Designing a nanobody against 8-oxo-dGTP diphosphatase

The target is 8-oxo-dGTP diphosphatase from Paenibacillus cremeus: MILGSDKMQLVVGAVIYNSDTDRFLCGKRYKYNKWEFIGGKVEEDETPEEALRREVIEEIGCEVKVGDMVKDVQHDNIRLLTYMCDIELGKPVLYEHEALAWIKRDELWMYDFLEADIPTVRELMEWV

The starting nanobody, numbered sequentially rather than by an antibody scheme: EVQLVESGGGLVQAGGSLRLSCVASGITLGDGWLAWYRQPPGNERDWVATIYGGGAAYADSVKGRFTVSRDNAKNTLYLQMNSLEPEDTATYYCWDAEEEIWGQGTLVTVSS

Every structure and binding outcome here is computed, and none comes from a measurement.

1. Does E98I make this binder stickier to the target? E98, in the binder's CDR3, only grazes target R122. No, the mutant is predicted to be much less sticky, and it has no reliable position on the target. Even at the edge of the interface, an acid may suit the neighborhood of an arginine better than a branched hydrocarbon does.

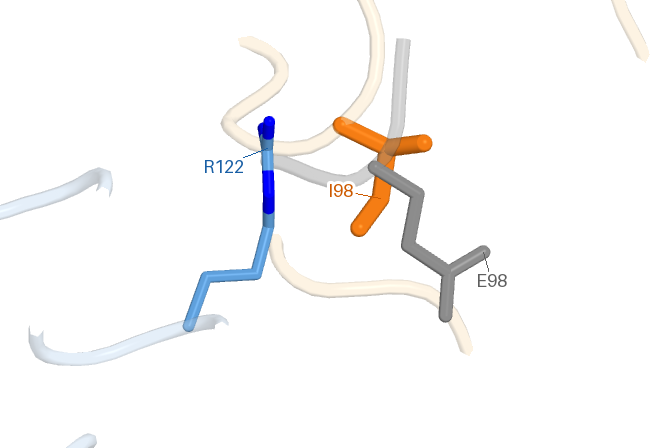
E98I beside target R122, with the old side chain gray, the new one orange and target residues blue. The close-ups each come from a single predicted structure, whose polar contacts are dashed; the discussion ignores those that don't recur across predictions.

2. Should we expect T50E to boost binding? The binder's T50, in CDR2, rests against target W109. No, expect a steep decline from the starting design. No convincing complex emerges, plausibly because glutamate pushes a longer, charged side chain against an aromatic ring, where shedding its water would be costly.

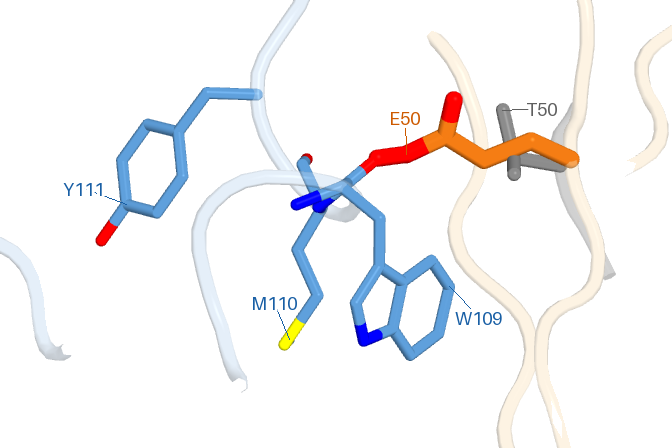
T50E with target W109, M110 and Y111.

3. Is the G55H mutant a weaker or stronger partner for the target? G55, in CDR2, makes only glancing contact with target W109. Much weaker, the prediction suggests, so the starting design stays. The binder cannot be placed with confidence. The histidine ring may fit this part of the loop poorly, but there are no contacts to confirm that.

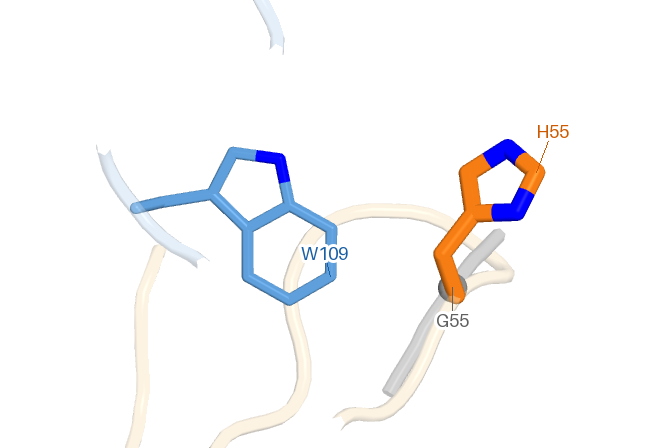
G55H next to target W109.

4. What consequence do A57L, A97V and E98Q together have for binding? Binder A57 lies against target M110, while the backbone of binder A97 hydrogen-bonds to target R122, which binder E98 brushes. Predicted binding becomes far weaker, with no dependable arrangement of the two proteins. Enlarging either alanine could crowd the interface, though the blame cannot be divided among three simultaneous replacements.

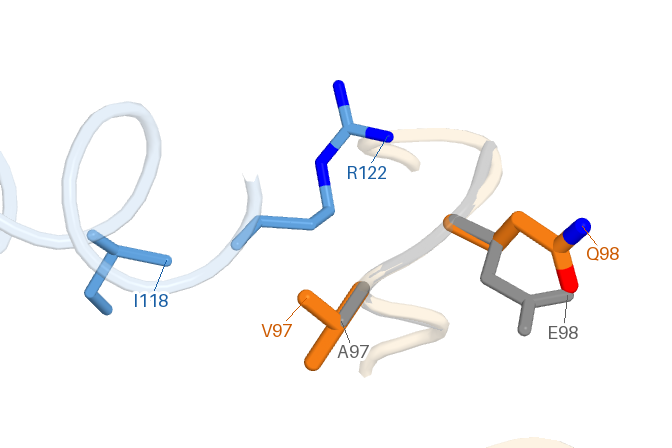
A97V and E98Q, overlaid on the earlier design's pose, with target I118 and R122.

5. Is the combination of T50V, Y52R and A57L a gain-of-affinity change? Binder T50 and Y52 both meet target W109, the tyrosine also reaches target M125, and binder A57 touches target M110. No, it sharply reduces predicted affinity, and the binding mode becomes uncertain. A57L has now appeared in two poor mutants, hinting that leucine is too large there, but neither tests it alone.

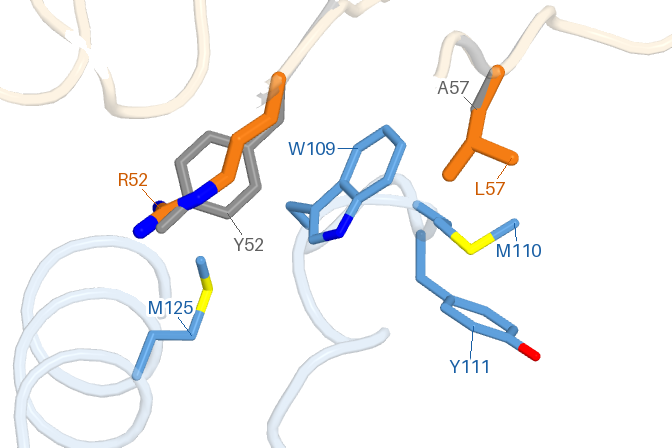
Y52R and A57L, superimposed on the earlier design's pose, with target W109, M110, Y111 and M125.

6. Do Y52K, G55R and A56V make the binder stickier? In the starting design, Y52 leans on target W109 and M125, while binder G55 and A56 just skim that tryptophan. Yes, it is predicted to be stickier, and all three replacements are carried forward. Binder K52 keeps both of the tyrosine's partners, presumably through the hydrocarbon part of its side chain. Binder R55 lies along target W109 and M110 and forms a salt bridge with target E107, whereas binder V56 remains marginal. Elsewhere, the binder's framework residue Y37 gains a hydrogen bond to target D112. The arginine is a tempting explanation, but the credit belongs to the set.

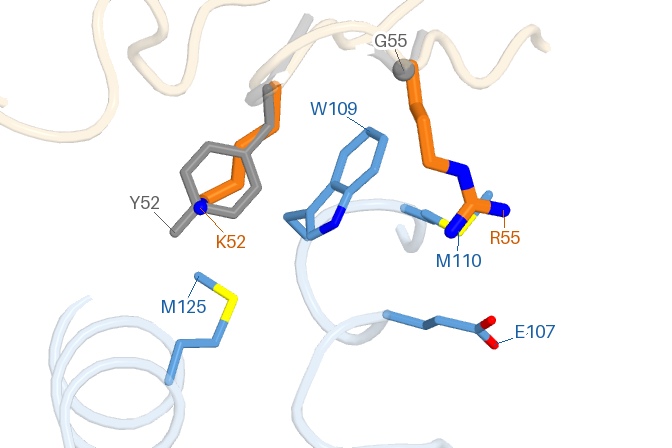
Y52K and G55R among target E107, W109, M110 and M125.

7. Should we expect E100L to boost binding? In the best design so far, E100 of CDR3 presses against target R122 and forms a salt bridge with it. Yes, a boost is predicted, and L100 is kept. The leucine gives up the arginine and settles against target I118. An exposed salt bridge competes with water and is often worth little, so covering a nonpolar side chain on this target helix is probably the better bargain.

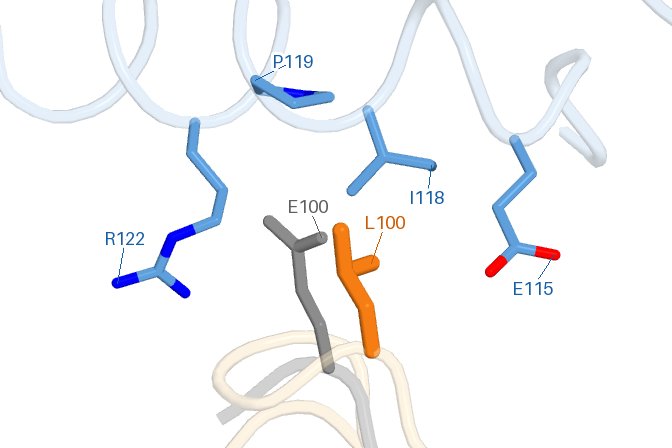
E100L with target E115, I118, P119 and R122.

8. Is the K52V mutant a weaker or stronger partner? Binder K52 spans target W109 and M125. Weaker, it appears from the prediction, and lysine stays. Valine still touches target W109 but loses M125, probably because it is too short. Binder A57 gains contact with target W109, and binder W95 and W102 gain hydrogen bonds to target E115, yet these additions evidently do not compensate.

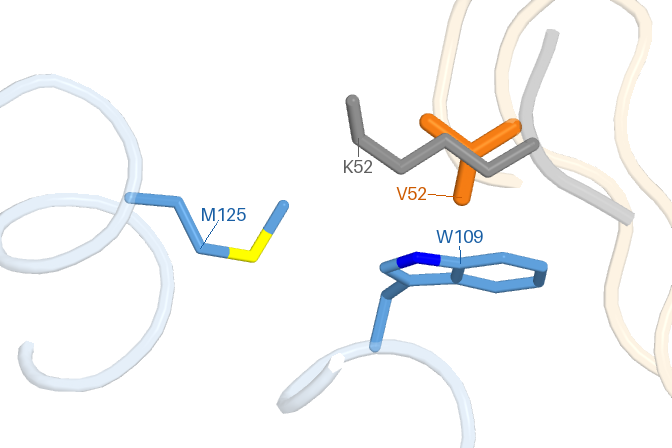
K52V beside target W109 and M125.

9. What do R55S, A57G and W95Y do to binding? At this stage binder R55 rests on target W109, binder A57 on target M110, and W95 of CDR3 on target I118. Computed binding becomes much weaker than in the best design so far, and no trustworthy complex is found. Each replacement shrinks a side chain that covers nonpolar target surface, so lost packing is a reasonable guess, although their separate effects are unknown.

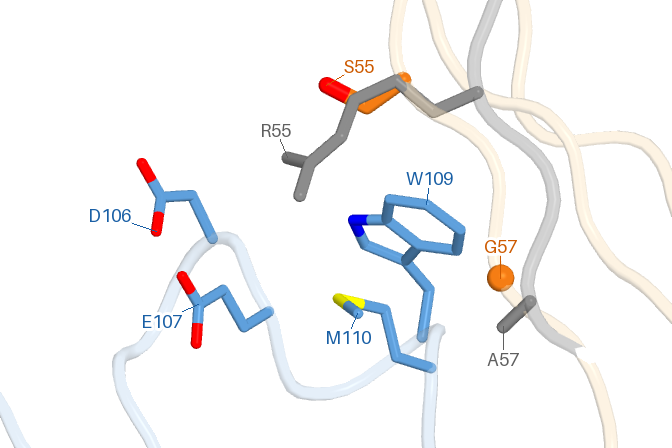
R55S and A57G with target D106, E107, W109 and M110.

10. Is A97Q a gain-of-affinity replacement? In the best design so far, A97 has only faint contact with target I118 and R122. No, predicted affinity falls a long way, and the binder finds no clear seat on the target. Light contact need not mean spare room: glutamine may crowd its neighbors or disturb the shape of CDR3.

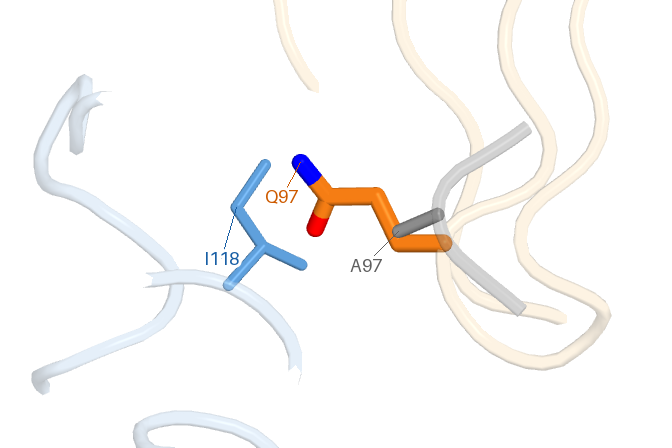
A97Q near target I118.

11. Does W95L make the binder stickier? Its W95 sits against target I118. No, the mutant is modelled as less sticky, so tryptophan is retained. Leucine makes no lasting contact with the target, although binder W102 now touches and hydrogen-bonds to target E115. Being nonpolar seems insufficient at position 95, where the reach of the broad indole ring probably matters.

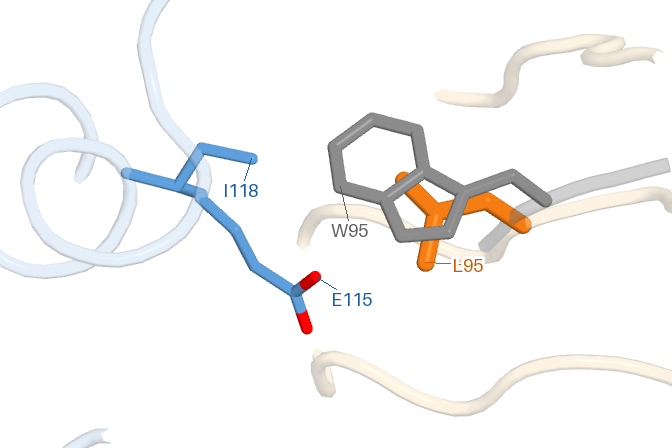
W95L with target E115 and I118.

12. Should we expect a boost from E98L? In the best design so far, E98 forms a salt bridge with target R122. No, expect essentially no change, and glutamate stays. Binder L98 loses the salt bridge but holds the same arginine through a backbone hydrogen bond, so the charge looks dispensable here. The contrast with E98I could reflect isoleucine's branching close to the backbone, or the different design in which it was tried.

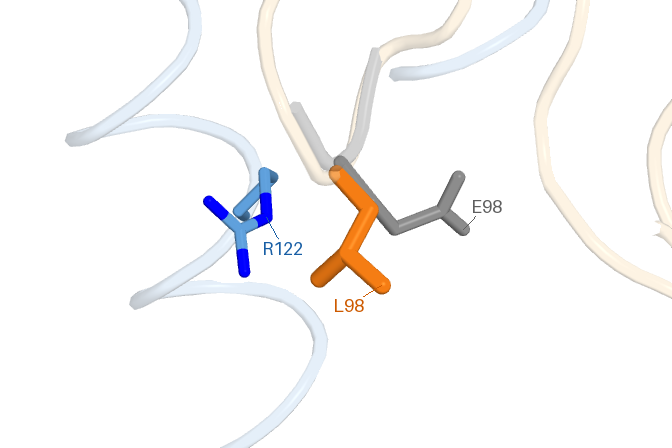
E98L beside target R122.

13. Is a mutant carrying T50Q, R55N and L100F a weaker or stronger partner? Binder T50 and R55 both contact target W109, and binder L100 contacts target I118. Far weaker, by prediction, with no settled binding mode. Glutamine or phenylalanine may be too bulky for its place, or asparagine may cover the tryptophan poorly, and this mutant cannot tell those possibilities apart.

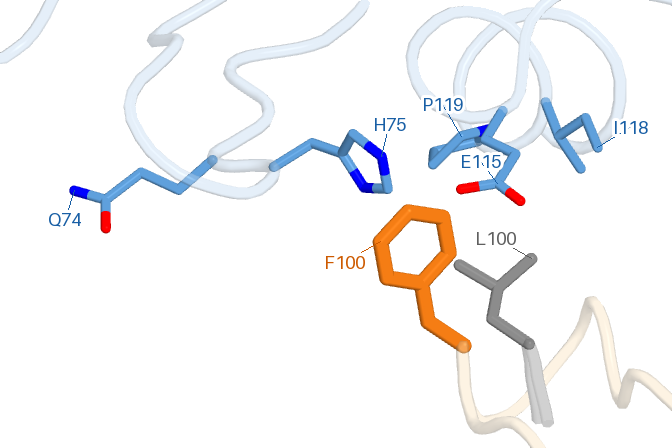
L100F with target Q74, H75, E115, I118 and P119.

14. What consequence does L100I have for binding? The binder's leucine lies against target I118. Practically none; predicted binding is about the same, and leucine is retained. Isoleucine touches target E115, I118 and P119, and binder W95 and W102 pick up hydrogen bonds to target E115. Either aliphatic side chain seems to serve, and a wider spread of contacts does not by itself make a better design.

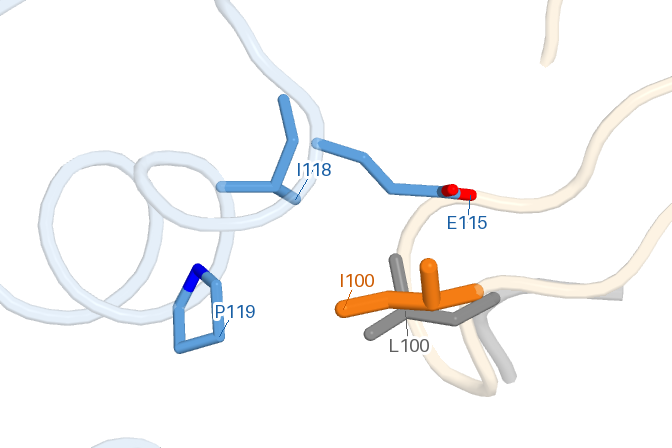
L100I with target E115, I118 and P119.

15. Is A57V a gain-of-affinity replacement? A57, in CDR2, nestles against target M110. Yes, predicted affinity improves, and V57 joins the best design so far. Valine keeps the methionine contact, binder R55 regains its own contact with that residue, and binder W102 hydrogen-bonds to target E115. A modest increase in nonpolar bulk probably fills the space beside the methionine more snugly. Leucine and glycine were tried here only alongside other replacements, so the limits on size remain uncertain.

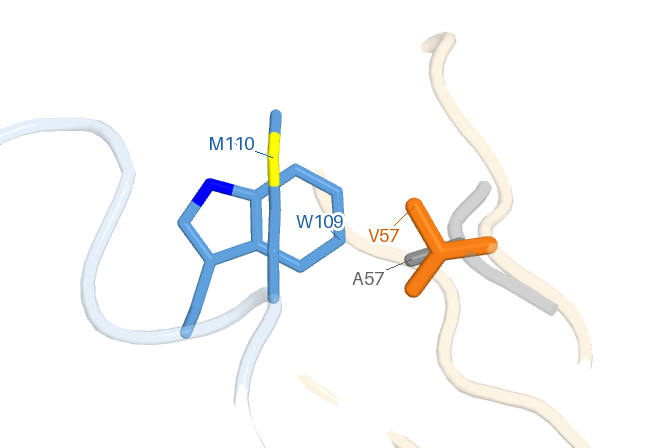
A57V next to target W109 and M110.

16. Do K52I, E98W and L100F make this binder stickier? Binder K52 touches target W109 and M125, binder E98 holds target R122 by a salt bridge and a backbone hydrogen bond, and binder L100 covers target I118 and P119. No, it is predicted to be far less sticky, and its placement becomes unreliable. Isoleucine may lack reach at position 52, as valine seemed to, and the new aromatic rings may overcrowd CDR3. Neither idea is tested separately.

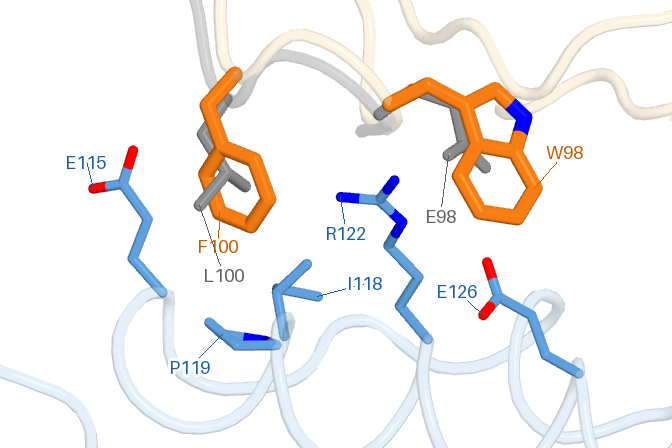
L100F and E98W with target E115, I118, P119, R122 and E126.

17. Should we expect I51A to boost binding? I51, in CDR2, scarcely meets target W109. No, expect about the same binding, and the replacement is not kept. Alanine is just as peripheral. Binder R55 slips off target M110 and binder E98 loses its backbone hydrogen bond to target R122, which suggests that neither contact is decisive.

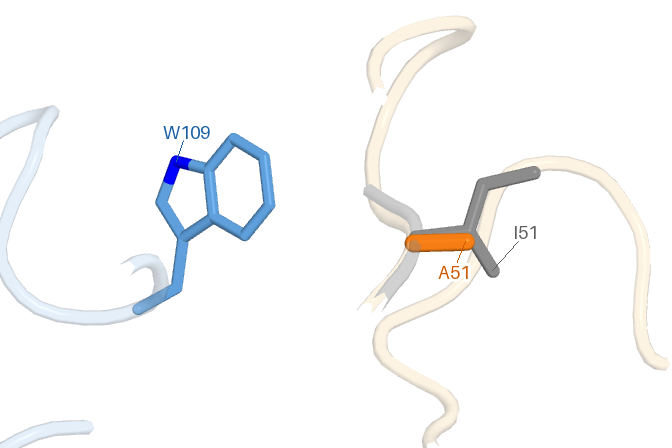
I51A near target W109.

18. Do T50N, E98K and L100N give a weaker or stronger partner? Binder T50 rests on target W109, binder E98 pairs with target R122, and binder L100 lies over target I118 and P119. A much weaker one, the prediction indicates. Binder N50 keeps the tryptophan contact and adds a hydrogen bond to that residue's backbone. Binder K98 retains only a backbone hydrogen bond to target R122, and binder N100 leaves the nonpolar patch for that arginine, which binder W95 now touches too. Meanwhile binder W33 loses target I118 and R122, and binder Y37 loses its hydrogen bond to target D112. Reduced nonpolar packing and a positive charge near the arginine may together outweigh the new bond.

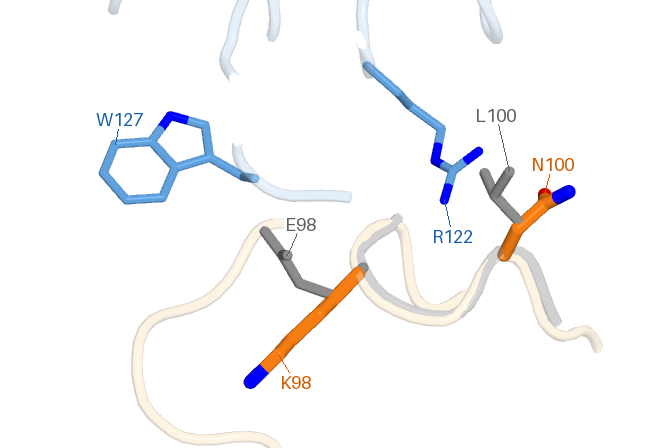
L100N and E98K with target R122 and W127, the old binder overlaid on the new pose.

19. What consequence do T28D, K52Y and R55E have for binding? T28, in CDR1, has no persistent contact with the target; binder K52 meets target W109 and M125, and binder R55 meets target W109 and M110. None to speak of; computed binding is about unchanged, and the set is not adopted. Binder D28 stays out of the interface, Y52 keeps both of the lysine's partners, and E55 keeps only the tryptophan. Binder E98 also loses its backbone hydrogen bond to target R122. Unless opposing effects cancel, positive charge at positions 52 and 55 seems to matter less than covering the surface beneath them.

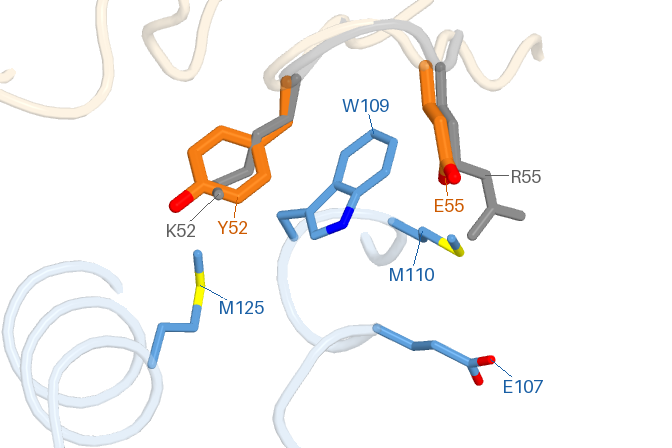
K52Y and R55E among target E107, W109, M110 and M125.

The best design overall carries Y52K, G55R, A56V, A57V and E100L. It is predicted to bind far better than the starting nanobody, and its interface is modelled with confidence.

Its sequence is: EVQLVESGGGLVQAGGSLRLSCVASGITLGDGWLAWYRQPPGNERDWVATIKGGRVVYADSVKGRFTVSRDNAKNTLYLQMNSLEPEDTATYYCWDAEELIWGQGTLVTVSS

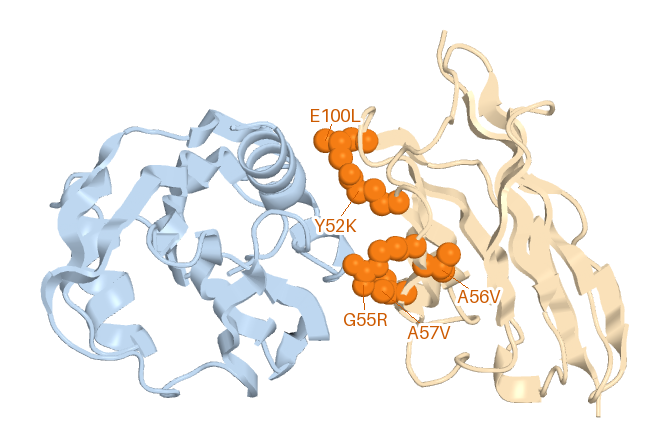
The whole final complex, with the target pale blue, the binder pale orange and the side chains that differ from the start shown as orange spheres.

So what does this target want from a binder? The predictions favor close coverage of a largely nonpolar helical surface formed by target W109, M110, I118, P119, V121 and M125. Binder W33, which was never varied, spans much of it. In CDR2 they favor threonine at 50 against target W109, a side chain at 52 long enough to touch both target W109 and M125, such as lysine or tyrosine, and valine at 57 against target M110. Binder position 55 appears to accept a long, flexible residue of either charge, though that evidence comes from combined replacements.

In CDR3, the predictions favor tryptophan at 95 and leucine or isoleucine at 100, all facing target I118, with a small alanine at 97. Polar contacts complete the modelled interface: binder Y37 with target D112, binder W102 with target E115, and binder A97 and E98 with target R122, although leucine does about as well at 98.

The single replacements that the predictions disfavor on the binder are glutamate at 50, valine at 52, histidine at 55, leucine at 95, glutamine at 97 and isoleucine at 98. Leucine at 57 and phenylalanine at 100 are suspect as well, but only from mutants with several replacements. On the whole, predicted binding responds better to nonpolar contact of a suitable size and reach than to extra hydrogen bonds or salt bridges.